User: The target is a bacterial LSM domain-containing protein: MQDSKSTYKKEYRNITIRTTDGSTLQGKVNIGIKERVSDIFTKTENPFIVLLDAEHRDGSGKVLFVNKRNIVWVEPGDQ

The starting nanobody is: QVQLVESGGGLVQPGRSLRLSCAASGYDFKLIYAAWYRQAPGKQRELVASIENEDDIEYADSVKGRFTISRDNGKNTVYLQMNSLKPEDTAVYYCNVGFRRYWGQGTQVTVSS

Computed backbone of the complex, before any changes:
Amino acid sequence: MQDSKSTYKKEYRNITIRTTDGSTLQGKVNIGIKERVSDIFTKTENPFIVLLDAEHRDGSGKVLFVNKRNIVWVEPGDQ
Amino acid sequence: QVQLVESGGGLVQPGRSLRLSCAASGYDFKLIYAAWYRQAPGKQRELVASIENEDDIEYADSVKGRFTISRDNGKNTVYLQMNSLKPEDTAVYYCNVGFRRYWGQGTQVTVSS
């Protein structure tokens, strides 16, 4: 039987973020199937990214709205 | 499903060494944060050692100079080298990754004559 779930699957990408305060965050971004993590920075004007299921010093499993101006670098993780 | 598997605990005489290992399977990030905690009977769980980012390492005062934390991100494994063991080090040792998010089941370390 064809699994129709693949037709509706969201594209999650693991990323690691270094912030200007020296913190490191790890979590997921939800982007379109044909999009790249870089598109968040080059193709949208939203000043925030939404980091899902985030891990950081003050907690885990939360959604963080991370201000792009406070990001030093982003590293895409393995798929 | 993240699973942490600890190994290397046991019964040893004072002055001897043990090396604990903790392998994190299903954890899809580099081990940016990893730690070892311990809990002796009747006491609260306490931090033994932590490593964060590239080189931010902390030790409990009672283990400084005797214990060394390290990690191998190629194997998603964190280690605790425990030298010059004392009876006071007797405890269940717990591996922690993901900033308090994921915990191992614990491994017993017993130091006695």

Where do they meet?

Reply: Mostly along the target's strands. With each chain numbered sequentially, CDR1 lies near target N14, Q26 and E75, CDR2 reaches R18, T24 and R57, and CDR3 covers the region from D53 to S60. All structures and binding effects here are computed, and only experiments could confirm them.

User: Binder I32 in CDR1 rests against target T24 and Q26. Does I32L enhance affinity?

Reply: No, predicted affinity is diminished. The variant cannot be placed reliably; isoleucine's branching near the backbone may fit these strands better.

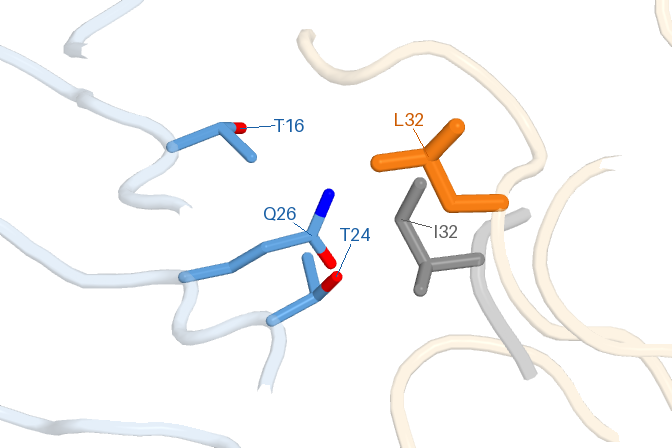
I32L beside target T16, T24 and Q26, with the old side chain gray, the new one orange and target residues blue. In every panel, a dashed line is a polar contact in that particular model; only those that persist from model to model count as bonds in the text.

User: Binder F29 in CDR1 lies against target N14, Q26 and G27. Would F29L be preferred?

Reply: No, the working design is predicted to bind better. Leucine's contacts are uncertain, but it probably cannot cover this patch as a flat ring does.

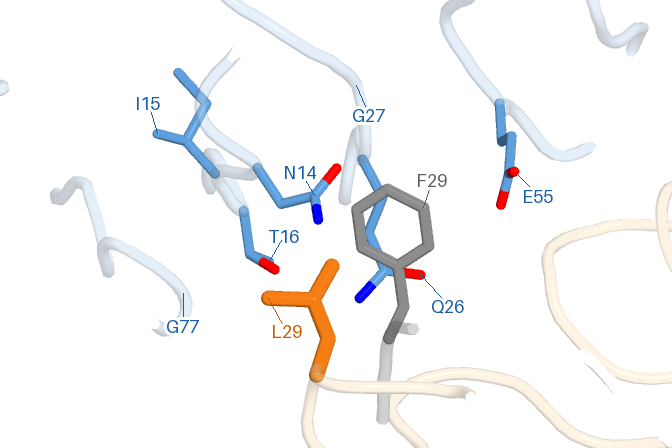
F29L with target N14, Q26, G27 and their neighbors.

User: Binder Y27 in CDR1 hydrogen-bonds to target Q26 and E55 and leans on the latter. Does Y27R retain, exceed or fall short of the working design's binding?

Reply: It falls far short in the prediction, with no dependable placement. Although arginine could pair with target E55, charge apparently cannot replace the ring and hydroxyl.

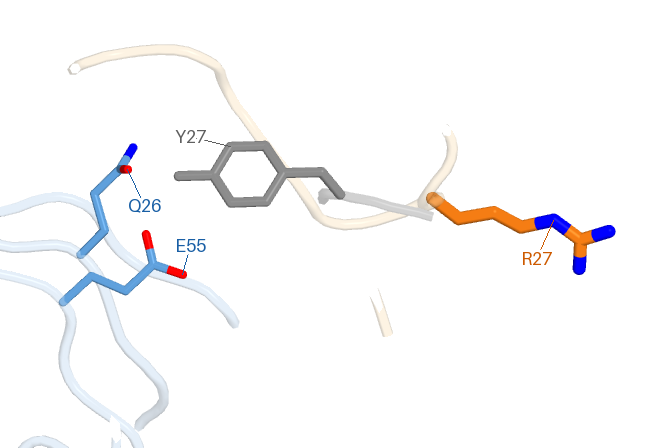
Y27R laid onto the earlier design's pose, beside target Q26 and E55.

User: Binder R101 in CDR3 forms salt bridges with target D53 and E55 and touches S60. How would binding shift with R101N?

Reply: It is expected to weaken. No clear binding mode emerges, and short, neutral asparagine presumably gives up both salt bridges.

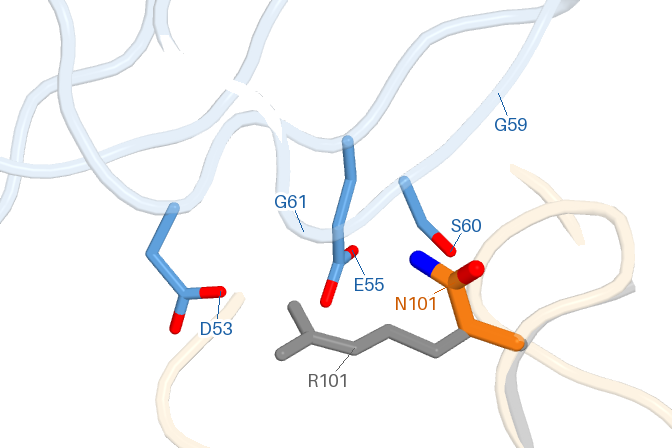
R101N laid onto the earlier design's pose, near target D53, E55 and S60.

User: Back at binder Y27, the partner of target Q26 and E55, does Y27W improve binding?

Reply: No, predicted binding is worse, and the docking is uncertain. Tryptophan is aromatic but bulkier and lacks the hydroxyl, suggesting that a ring alone is insufficient.

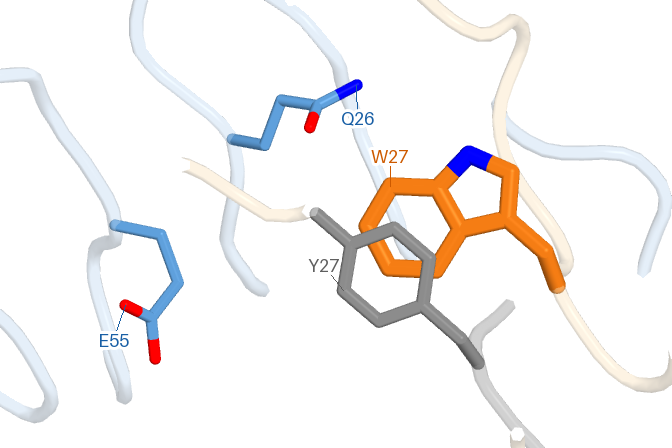
Y27W beside target Q26 and E55.

User: Binder Y102 in CDR3 only grazes target E55. Does Y102R enhance affinity?

Reply: No, modelled affinity drops. The variant has no trustworthy placement, and so faint an original contact doesn't explain the loss.

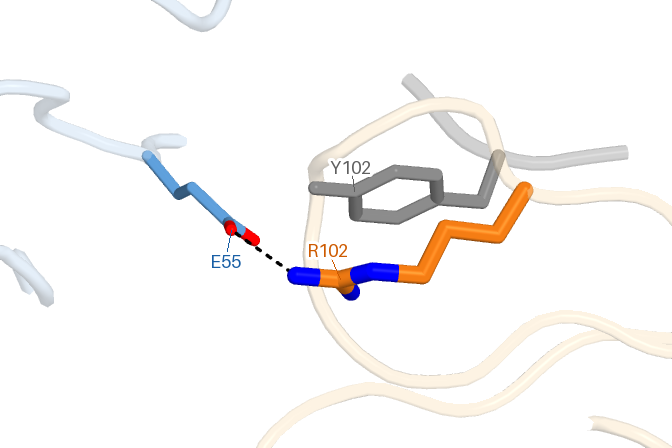
Y102R near target E55.

User: Would F29Y be preferred, adding a hydroxyl to the binder ring over target N14, Q26 and G27?

Reply: Yes, it is predicted to bind better and becomes the working design. Tyrosine keeps those contacts, touches target E55 and hydrogen-bonds to target K28. It likely preserves the ring's fit while adding a polar anchor.

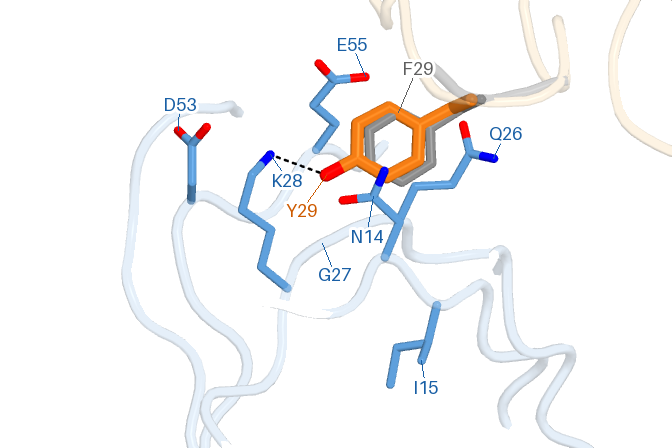
F29Y among target N14, Q26, G27, K28, D53 and E55.

User: Y102F removes the hydroxyl from the binder residue skimming target E55. Does it retain, exceed or fall short of the working design's binding?

Reply: It falls short in the prediction. Phenylalanine still skims E55, and binder R100 gains a hydrogen bond to the target R57 backbone. These contacts leave the decline unexplained.

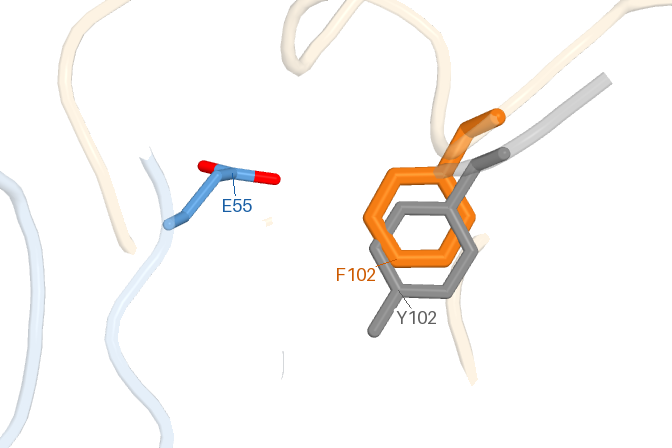
Y102F near target E55.

User: Binder D28 in CDR1 makes only marginal contact with target N14. How would binding shift with D28T?

Reply: It is expected to strengthen, so this swap joins F29Y in the working design. Threonine hydrogen-bonds to target N14 through both backbone and side chain. Binder Y29 also gains packing against target K28 and hydrogen bonds to target D53, including its backbone. The loop may simply be seated better.

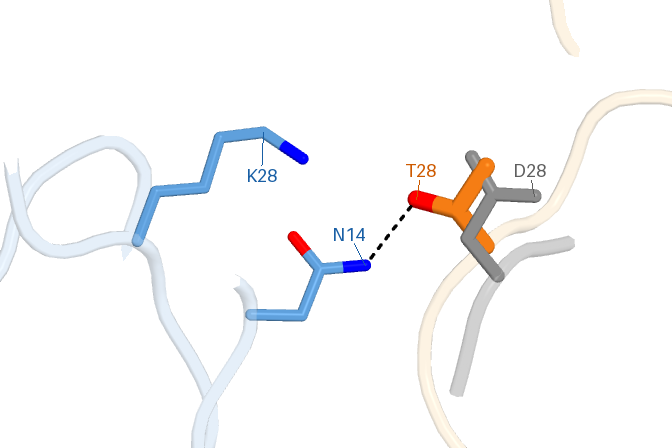
D28T beside target N14 and K28.

User: Binder K30 in CDR1 makes a backbone hydrogen bond to target Q26 and a salt bridge with E75. Does K30N enhance affinity?

Reply: No, predicted affinity is greatly diminished. The new contacts are unresolved, but losing lysine's reach and charge toward target E75 is a plausible cause.

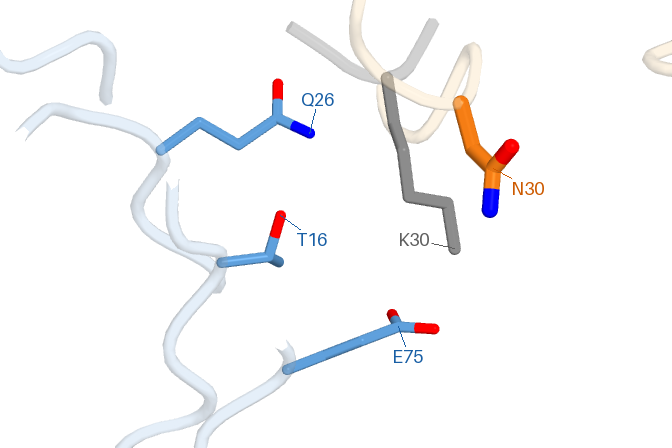
K30N with target T16, Q26 and E75.

User: Binder F99 in CDR3 presses against target E55, H56 and R57. Would F99L be preferred?

Reply: No, the working design is predicted to bind far better. The variant finds no convincing position, perhaps because the target's histidine and arginine favor an aromatic face.

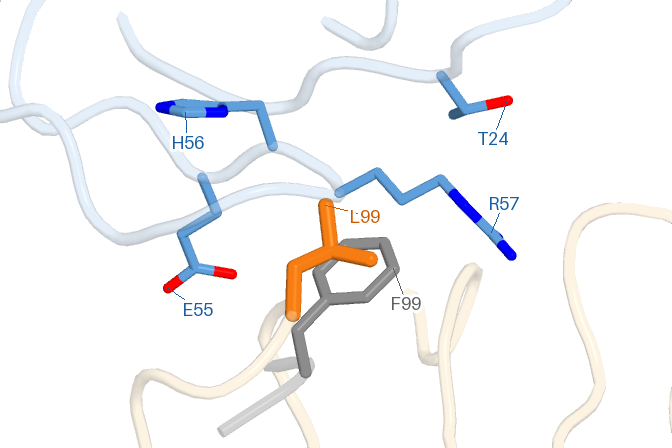
F99L with target T24, E55, H56 and R57.

User: Binder G98 in CDR3 just brushes target E55. Does G98R retain, exceed or fall short of the working design's binding?

Reply: Its computed binding falls far short, and its placement is unreliable. Despite the nearby target acids, there may be no room for arginine, or the loop may need glycine's flexibility.

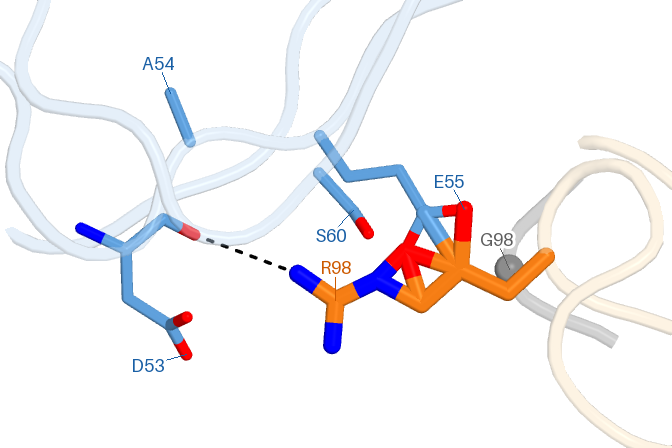
G98R near target D53, A54, E55 and S60.

User: Binder E52 in CDR2 forms a salt bridge with target R57. How would binding shift with E52D?

Reply: It is expected to weaken sharply, with no well-defined complex. Aspartate keeps the charge but is one carbon shorter, so it may not reach the arginine.

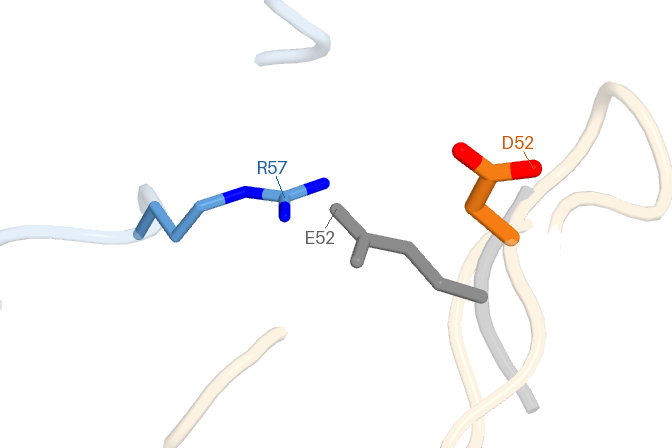
E52D beside target R57.

User: Does I32Y improve binding, where the binder's isoleucine meets target T24 and Q26?

Reply: No, it makes predicted binding much worse. The geometry is uncertain, but with leucine also losing, this spot seems selective for isoleucine's size and shape.

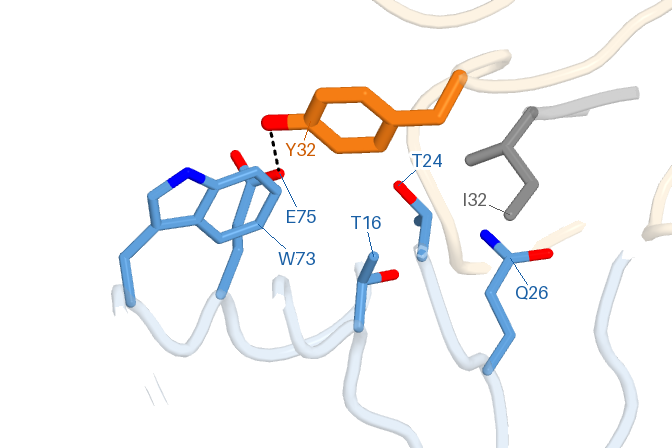
I32Y among target T16, T24, Q26, W73 and E75.

User: F99Y adds a hydroxyl to the binder ring against target E55, H56 and R57. Does it enhance affinity?

Reply: Yes, predicted affinity is greatly enhanced, and the swap enters the working design. Tyrosine lies against target H56 and R57 but no longer E55. Binder I32 gains contact with target T16, while binder Y29 loses its packing against target K28. A more polar ring may suit this surface, though the contacts don't explain so large a gain.

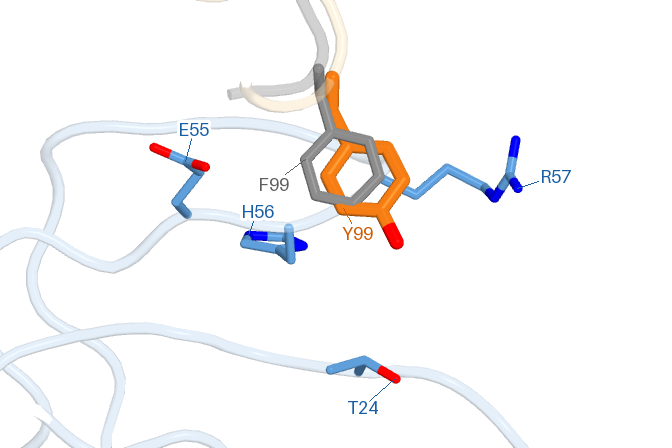
F99Y with target T24, E55, H56 and R57.

User: Would Y99E be preferred, putting an acid where the binder's tyrosine meets target H56 and R57?

Reply: No, the working design is predicted to bind far better. Glutamate still touches both, but binder Y29 loses a hydrogen bond to target D53, binder I32 leaves target T16, and binder E54 loses its salt bridge with target R18. The ring probably helps position the whole interface.

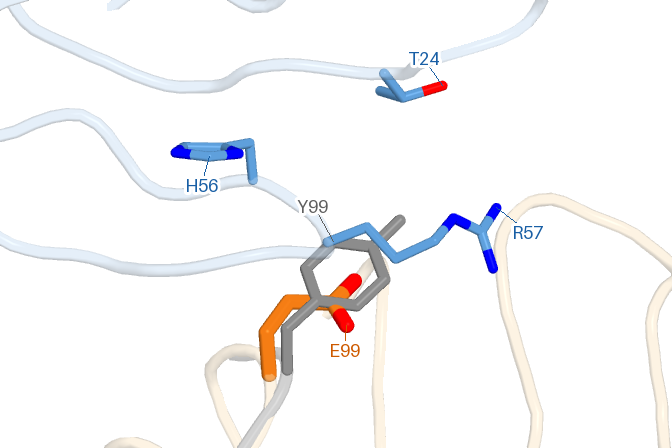
Y99E with target T24, H56 and R57.

User: Which design comes out best overall?

Reply: The one carrying D28T, F29Y and F99Y, which has a confidently modelled interface and is predicted to bind far better than the start: QVQLVESGGGLVQPGRSLRLSCAASGYTYKLIYAAWYRQAPGKQRELVASIENEDDIEYADSVKGRFTISRDNGKNTVYLQMNSLKPEDTAVYYCNVGYRRYWGQGTQVTVSS

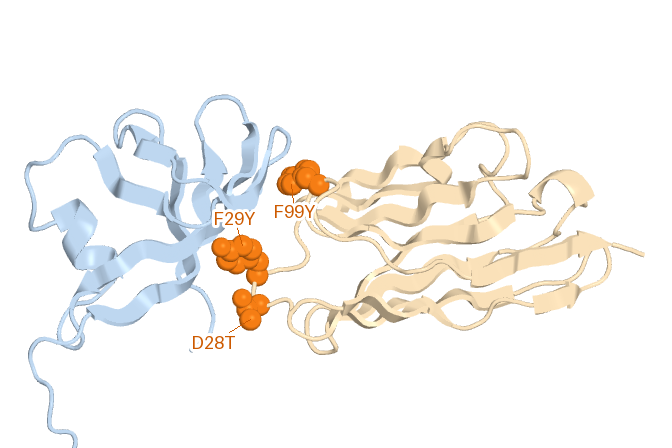
The final complex, with the target pale blue, the binder pale orange and the side chains changed by D28T, F29Y and F99Y as orange spheres.

User: What does this target want from a binder?

Reply: The predictions favor tyrosines at binder positions 27, against target E55; 29, spanning target N14, Q26 and G27 and bonding to D53; and 99, against target H56 and R57. They also favor threonine at 28 for hydrogen bonds to target N14, and isoleucine at 32 against target T16, T24 and Q26.

Around these, they favor long side chains of complementary charge: binder K30 for target E75, binder E52 for target R57, and binder R101 for target D53 and E55. Binder N53 and E54 engage target T24 and R18, though no swap tests them.

The predictions argue against shortening binder K30, E52 or R101, removing the interface rings, enlarging Y27 or G98, and reshaping I32. They also favor keeping binder Y102, however little it touches the target.